# Design review of an antibody Fv against RsfS

The target was RsfS, a ribosomal silencing factor from Gammaproteobacteria. Its site spanned strands, loops and a helical stretch, mixing aromatic and aliphatic side chains with acidic ones.

Target sequence: MPKIPSEVKKIKKICLEALDDMKAQDVSEIDIDKYSSFASNLIIATGTSSRHLKSISEKIIDTLKDNKIKILGTEGQEAKEWILIDIGDILVNIMTEESREHYDLESLWDREQT

Starting design: VH: EVKLVESGPELKKPGETVKISCKASGFIIKYHWINWVKQAPGKGLKWMGWILDILGLQTYADDFKGRFAFSLETSASTAYLQINNLKNEDTATYFCARQDLSRKGLDYWGQGTTLTVSS VL: DIVMTQAPATLSVTPGDRVSLSCRASQSVSKYLYWYQQKSHESPRLLLKYVNTLESGIPSRFSGSGSGSDFTLTINSVEPEDVGMYYCQNDKNLPYTFGGGTKLEIK

The two are predicted to dock like this:
Amino acid sequence: MPKIPSEVKKIKKICLEALDDMKAQDVSEIDIDKYSSFASNLIIATGTSSRHLKSISEKIIDTLKDNKIKILGTEGQEAKEWILIDIGDILVNIMTEESREHYDLESLWDREQT
Amino acid sequence: EVKLVESGPELKKPGETVKISCKASGFIIKYHWINWVKQAPGKGLKWMGWILDILGLQTYADDFKGRFAFSLETSASTAYLQINNLKNEDTATYFCARQDLSRKGLDYWGQGTTLTVSS
Amino acid sequence: DIVMTQAPATLSVTPGDRVSLSCRASQSVSKYLYWYQQKSHESPRLLLKYVNTLESGIPSRFSGSGSGSDFTLTINSVEPEDVGMYYCQNDKNLPYTFGGGTKLEIK
């Protein structure tokens, strides 16, 4: 299904505002449309603790539900080092600084280009 | 219940192609790294690489760049390892293994697929 | 690539013995060190993650220690069911690498 820019912009705005309200750090947005069959937008943010990751994820999930936006899946809430929220066109990843540094997701697509 | 079930044993000749499947149940396969691990007869474990399909990412160890390809069919909850232009040194057991998204380590393993490549 | 070196290659023990298996990395792997057990004709099983954290369902007789580049798997009181191969592995950097393994056997 073609992505509808106004719907994507609305969902992205909700996610970014929730991240800001919850004091998430180092918010990064990456266009992954040419790499992923599932999503076009990747949002990566850092939380300062497992509790903070959980709080951010709950805020995003609750806000999306309040706006009748379907969440396709969530992962990682039990371990709380990396929480993934799949919203279809947008993937939100909330990570501890250690996990973000270890996996270095932002660099992986760049490294594929040599 | 998390489970990985691999396809059955393969007997091949050099130059042929094989495609090994790894069917996942109990988790959504596209959200996790699926690792592939080679164990030649009587030898230890050798990491081949992983695929993280939700992000469109794949990584291969140097010895497995070129003839080896990982893919994933999310609708069938199945990961694939394809080996082209088979060589005698490809004779091994191949494991798929899950790496938890937020917790590290290869926590669930398939039973292994034995590949024999001989003239 | 980080080279993982395990010693000894083989350990022959009596049930009840306390044993230690060594794993050394060619450079620091921080806390990103894991231990696996592979019994004969089976796939590997995750025993320990982050050096010293037991995976769910693993008996408490298994423990891990060490830091940086030197690590030890300890089995406090070996049972006959512990026979098999033991591998350490790091995921600090790509590529991930395994040690050569230590074979544990009963006399």

All structures and outcomes here were computed rather than measured, and real binding may differ. Binder residues are marked HC (heavy chain) or LC (light chain), and unmarked residues belong to the target. Numbering runs sequentially along each chain.

## HC Y31S, L101I and S102G

HC Tyr31, in CDR-H1, lay against Gly73, Glu75 and Leu84 and hydrogen-bonded to Asp86. In CDR-H3, HC Leu101 contacted Glu75 and Trp82, while HC Ser102 grazed Ala79, Glu81 and Trp82. Together, the mutations badly hurt predicted binding. No reliable pose emerged, leaving the cause unresolved.

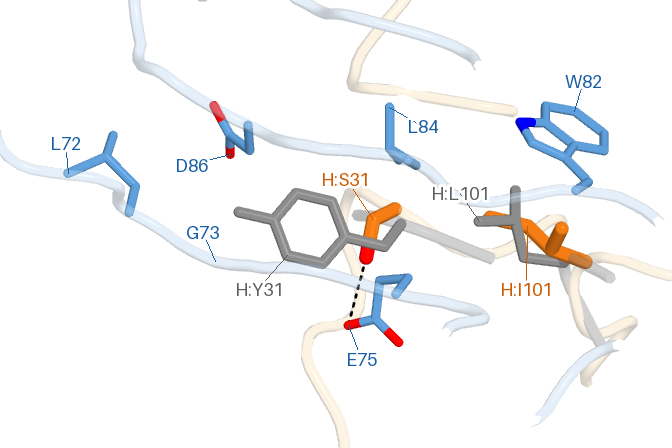
HC L101I and Y31S near Glu75, Trp82 and Asp86, with old side chains gray, new ones orange and target residues blue. The close-ups each come from a single predicted structure, whose polar contacts are dashed; the description keeps to bonds found in a majority of the models.

## HC D53A

HC Asp53, in CDR-H2, rested against Phe38. Alanine rendered the modelled binder stickier, and this became the working design. It only brushed Ser36 and Phe38, but HC Trp50 gained packing against Tyr103, and HC Leu52 against Trp82. Removing a charge beside an aromatic ring may have let the loop settle.

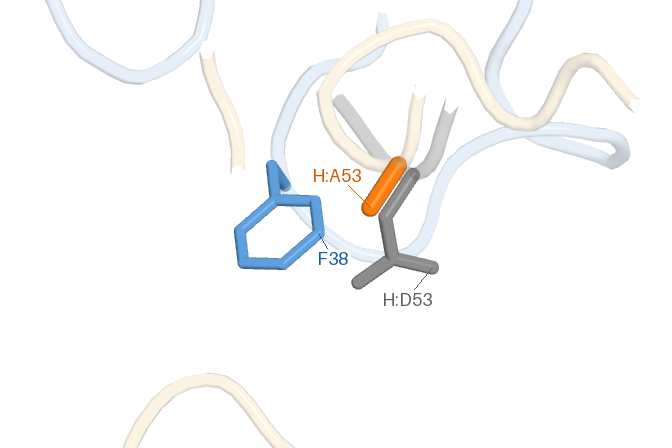
HC D53A beside Phe38.

## HC Q99E

HC Gln99, in CDR-H3, hydrogen-bonded to Tyr103. With glutamate, predicted affinity declined from the working design. The bond survived, so the contacts did not explain the loss.

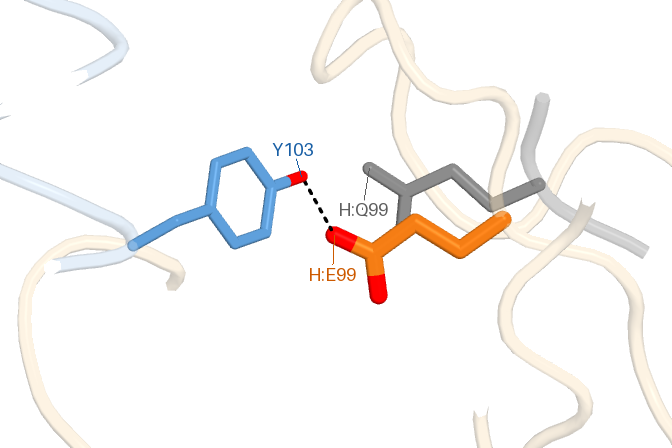
HC Q99E beside Tyr103.

## HC L101Y and R103K, LC S30G

HC Leu101 contacted Glu75, Trp82 and Leu84, and HC Arg103 hydrogen-bonded to Glu81 and His102. LC Ser30, in CDR-L1, had no stable contact. The combination hurt predicted binding. The tyrosine bonded to Asn93, but the lysine disengaged, and HC Trp50 and HC Leu52 lost their packing, possibly outweighing that gain.

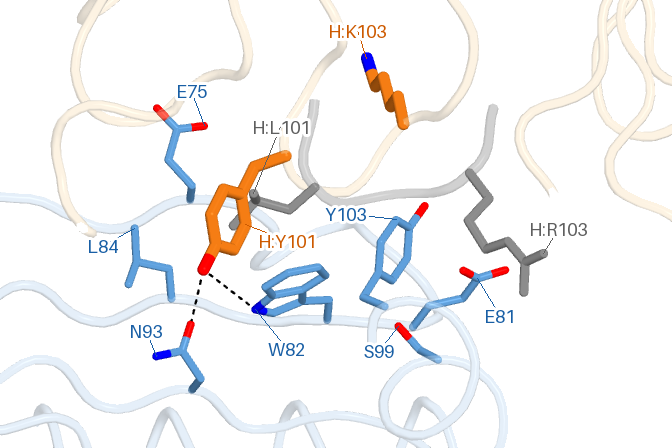
HC L101Y and R103K near Glu81, Trp82 and Asn93.

## HC W33D

HC Trp33, in CDR-H1, lay against Trp82 and Tyr103. Aspartate made the modelled binder far less sticky. It scarcely reached Tyr103, suggesting that a small acid could not replace a broad ring in this aromatic patch.

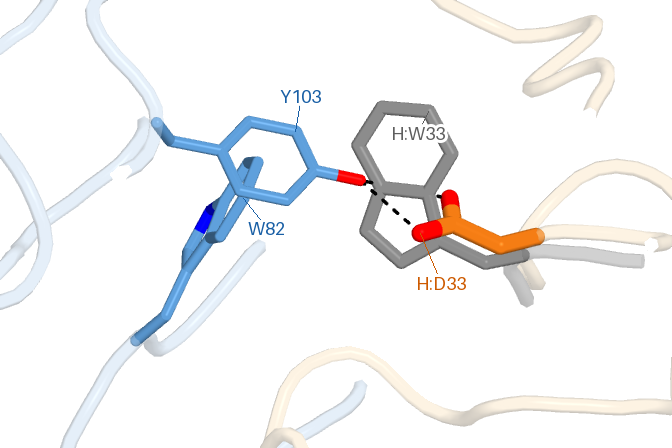
HC W33D beside Trp82 and Tyr103.

## HC L55Y, G56F and L101I

In CDR-H2, HC Leu55 contacted Trp82 and Leu105 and made a backbone hydrogen bond to Trp109, while HC Gly56 skimmed Tyr35, Ser36 and Trp109. HC Leu101 met Glu75, Trp82 and Leu84. Predicted affinity fell steeply. The isoleucine kept those partners and the tyrosine reached more, including Leu42 and Asn93, but HC Lys30, HC Trp50 and HC Leu52 lost packing. The added bulk may have displaced them.

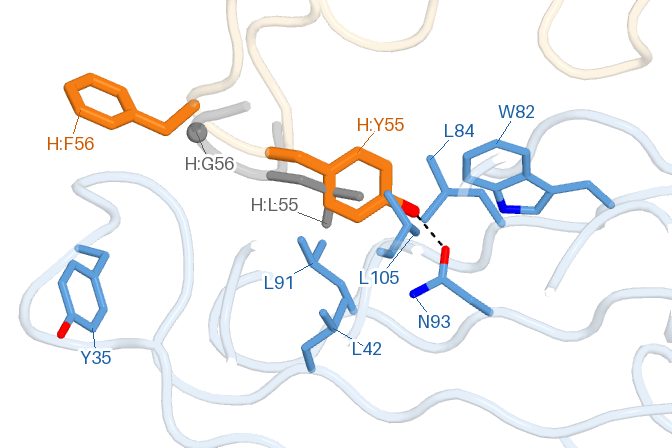
HC L55Y and G56F near Tyr35, Leu42, Trp82 and Asn93.

## HC W33Y and L101Y, LC K31N

HC Trp33 touched Trp82 and Tyr103, HC Leu101 touched Glu75, Trp82 and Leu84, and LC Lys31 had no steady partner. These mutations weakened predicted binding. Both tyrosines preserved the old contacts, and HC Tyr101 added a hydrogen bond to Trp82. Lost packing at HC Trp50 and HC Leu52 may have cost more.

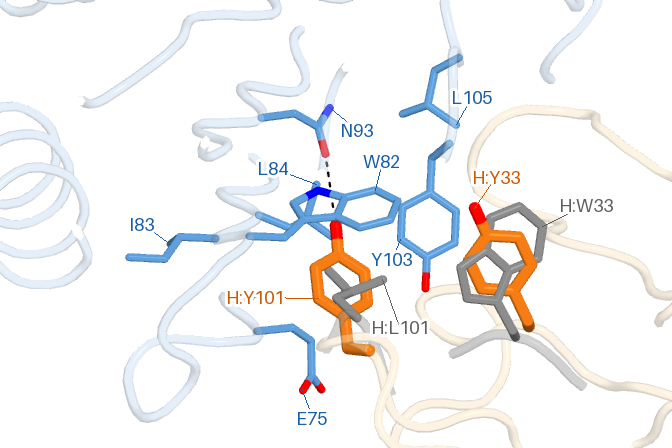
HC L101Y and W33Y near Glu75, Trp82 and Tyr103.

## HC W33Y, A53G and L101Y

HC Trp33 and HC Leu101 both leaned on Trp82, while HC Ala53 brushed Ser36 and Phe38. This variant was predicted to be much less sticky. HC Tyr33 held only Tyr103, and CDR-H2 lost packing on Trp82 and Tyr103 and its backbone bond to Trp109. Glycine may have loosened the loop, though its effect was not isolated.

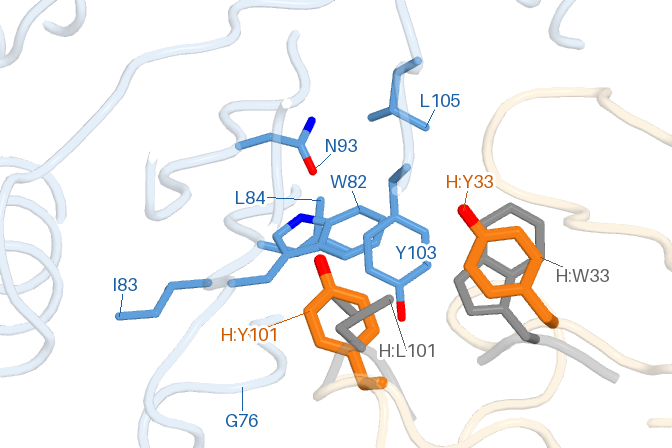
HC L101Y and W33Y near Trp82, Leu84 and Tyr103.

## HC L55V

HC Leu55 reached Trp82 and Leu105 and bonded to Trp109 through its backbone. Computed affinity declined with valine. It packed only against Trp109, probably being too short to reach the other two.

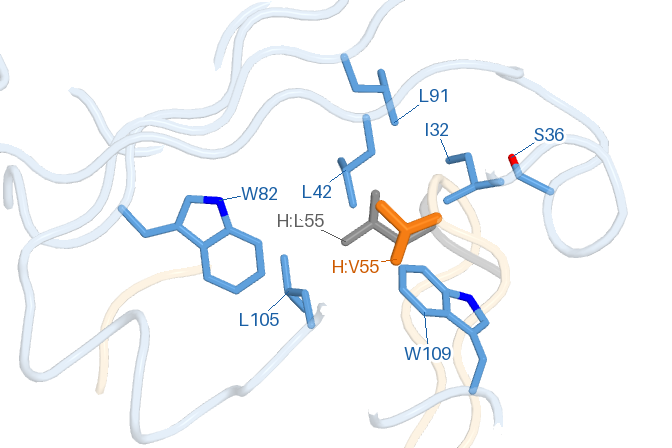
HC L55V among Trp82, Leu105 and Trp109.

## HC R103K

HC Arg103 hydrogen-bonded to Glu81 and His102. Lysine left predicted binding about the same and was not kept. It made no lasting contact, but a new salt bridge from HC Lys104 to Glu81 may have compensated.

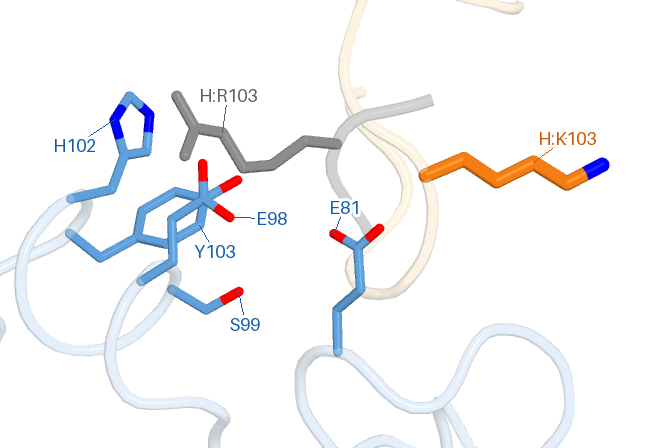
HC R103K near Glu81 and His102.

## HC I54F

HC Ile54, in CDR-H2, sat against Phe38 and Leu91, with a backbone hydrogen bond to Ser36. Phenylalanine rendered the modelled binder far less sticky. The ring met Leu84 and Leu91 but gave up Ser36 and Phe38, and neighboring loop contacts broke, suggesting a poor steric fit.

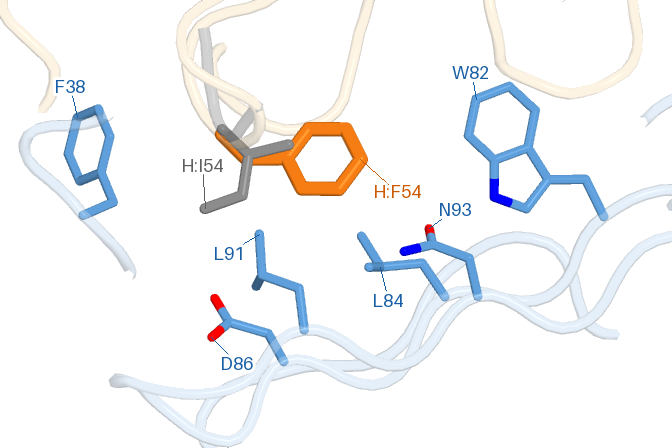
HC I54F near Phe38, Leu84 and Leu91.

## HC Q99M

HC Gln99 still hydrogen-bonded to Tyr103. With methionine, predicted affinity showed no real departure from the working design, which was retained. Methionine merely grazed Tyr103, so the bond probably contributed little.

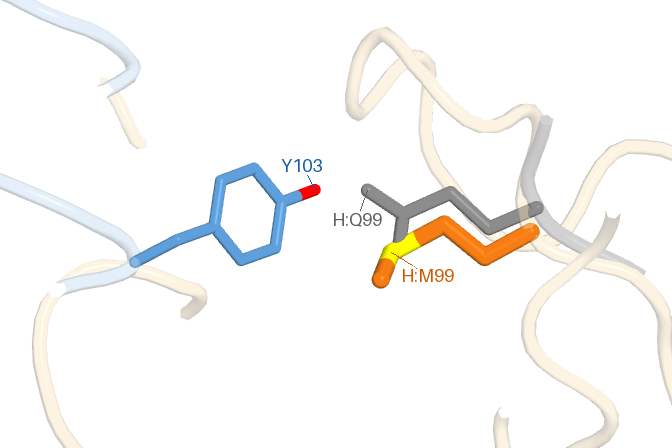
HC Q99M beside Tyr103.

## HC L101Y, LC S30G and P95R

HC Leu101 covered Glu75, Trp82 and Leu84, whereas LC Ser30 and LC Pro95, the latter in CDR-L3, had no stable contacts. The set helped predicted binding and became the working design. Tyrosine kept leucine's partners, and neither new LC residue engaged the target. HC Trp50 moved from Tyr103 to Leu108, HC Thr59 bonded to Glu112, and HC Arg103 met Trp82, although other aromatic contacts lapsed. Since the other two mutations had appeared together in a losing variant, LC P95R may have helped indirectly, but it was never tested alone.

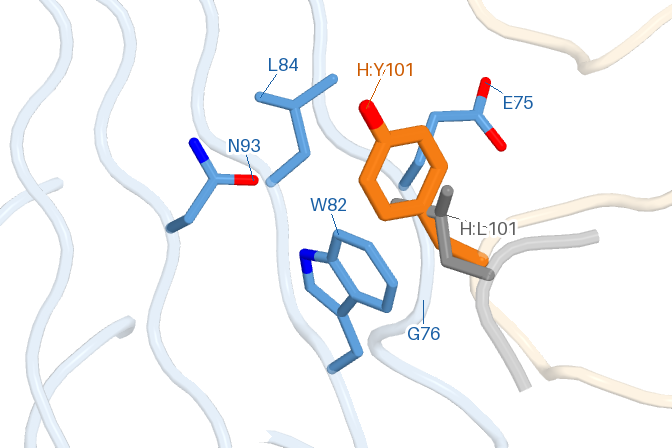
HC L101Y near Glu75, Trp82 and Leu84.

## HC I54V

HC Ile54 still bridged Phe38 and Leu91 and bonded to Ser36. Valine made the modelled binder less sticky. It kept Ser36 and Leu91 but lost Phe38, which apparently needed isoleucine's extra carbon.

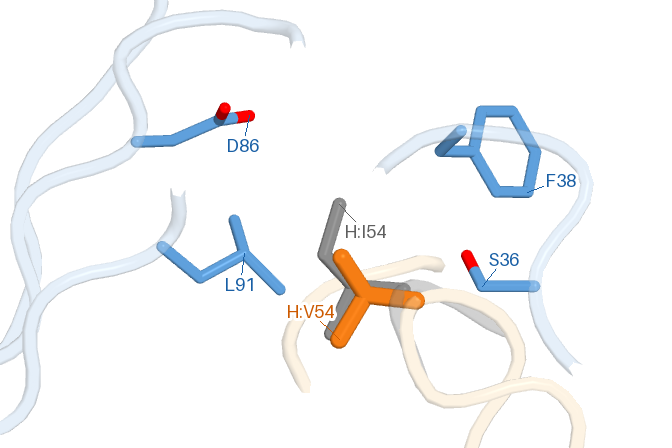
HC I54V near Ser36, Phe38 and Leu91.

## HC I54R and R103I, LC Y32Q

HC Ile54 held Ser36, Phe38 and Leu91, and HC Arg103 contacted Trp82 and Tyr103. LC Tyr32, in CDR-L1, bonded to Glu81 and lay along Glu98, His102 and Tyr103. Predicted affinity dropped sharply. The pose shifted, and HC Arg54 formed a salt bridge to Asp86 while HC Lys30 lost its own. The isoleucine only brushed Tyr103, and the glutamine held just His102. Trading salt bridges probably could not repay the lost packing.

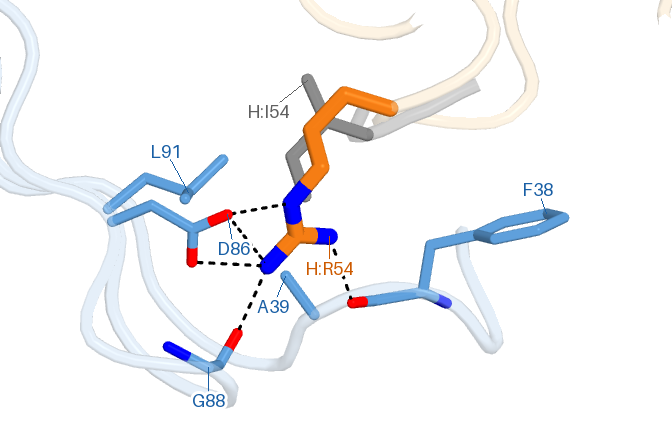
HC I54R near Phe38, Asp86 and Leu91.

## HC Q58F, Q99E and R103K

HC Gln58, in CDR-H2, grazed Glu112, HC Gln99 now lacked a steady partner, and HC Arg103 contacted Trp82 and Tyr103. The trio improved predicted binding and was carried forward. The new residues hardly touched the target, but HC Tyr101 gained a hydrogen bond to Asn93, and HC Ser102 one to the Trp82 backbone, while HC Trp33 left Trp82. CDR-H3 may have reseated. Neither HC Q99E nor HC R103K had helped alone, so context probably mattered.

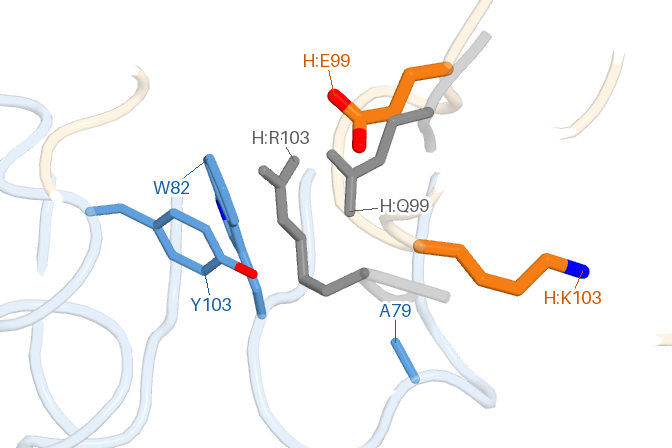
HC R103K and Q99E near Ala79, Trp82 and Tyr103.

## HC L57Q and S102G, LC Y32M

HC Leu57, in CDR-H2, rested on Leu108 and Trp109, and HC Ser102 bonded to Trp82. LC Tyr32 engaged Glu81, Glu98, Ser99, His102 and Tyr103. The modelled binder became far less sticky. Glutamine kept leucine's contacts, but glycine lost Trp82 and methionine retained only His102, so those two losses were the likelier causes.

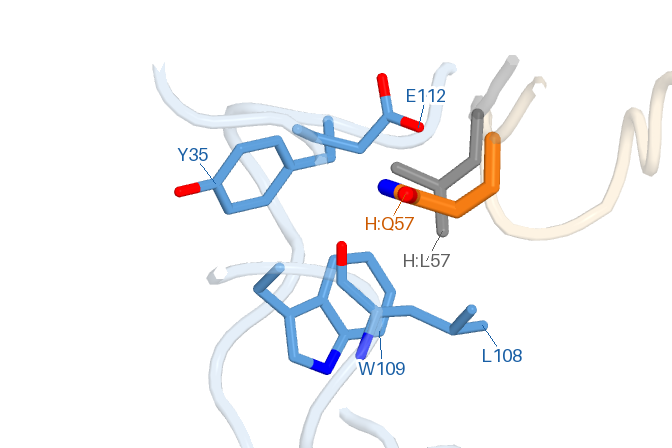
HC L57Q near Leu108 and Trp109.

## The final design

The best design carried HC D53A, Q58F, Q99E, L101Y and R103K with LC S30G and P95R. Its predicted binding was far better than the starting design's, and its interface was modelled with confidence.

Final sequence: VH: EVKLVESGPELKKPGETVKISCKASGFIIKYHWINWVKQAPGKGLKWMGWILAILGLFTYADDFKGRFAFSLETSASTAYLQINNLKNEDTATYFCAREDYSKKGLDYWGQGTTLTVSS VL: DIVMTQAPATLSVTPGDRVSLSCRASQSVGKYLYWYQQKSHESPRLLLKYVNTLESGIPSRFSGSGSGSDFTLTINSVEPEDVGMYYCQNDKNLRYTFGGGTKLEIK

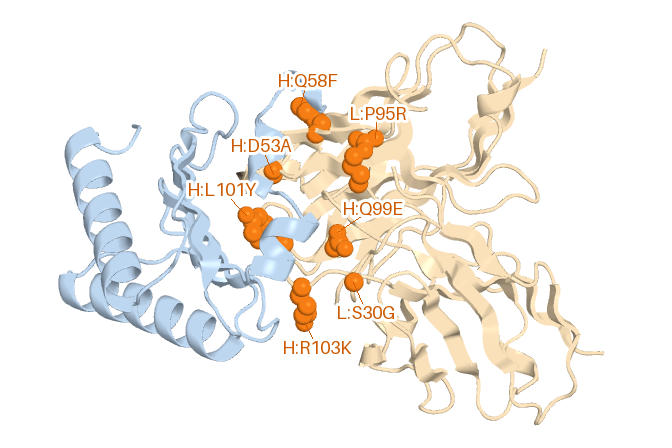
The final complex, with the target pale blue, the binder pale orange and mutated side chains as orange spheres.

## What the predictions favored

The predictions favored closely fitted aliphatic side chains in CDR-H2: HC Ile54 against Phe38 and Leu91, HC Leu55 by Trp109, and a small, neutral HC Ala53. HC Leu57 covered Leu108 and Trp109.

Elsewhere, they favored tyrosines that both packed and hydrogen-bonded: HC Tyr31 at Asp86, LC Tyr32 between Glu81 and the helix, and, in a suitable background, HC Tyr101 at Trp82 and Asn93. HC Ser102 bonded to the Trp82 backbone, HC Lys30 and LC Lys31 paired with Asp86 and Glu81 respectively, and CDR-L3 held His102 and Tyr103.

They disfavored aspartate in place of HC Trp33, resizing HC Ile54 or HC Leu55, and combinations that removed HC Tyr31 or LC Tyr32. Extra contacts at a mutated position were a poor guide when neighboring residues lost theirs.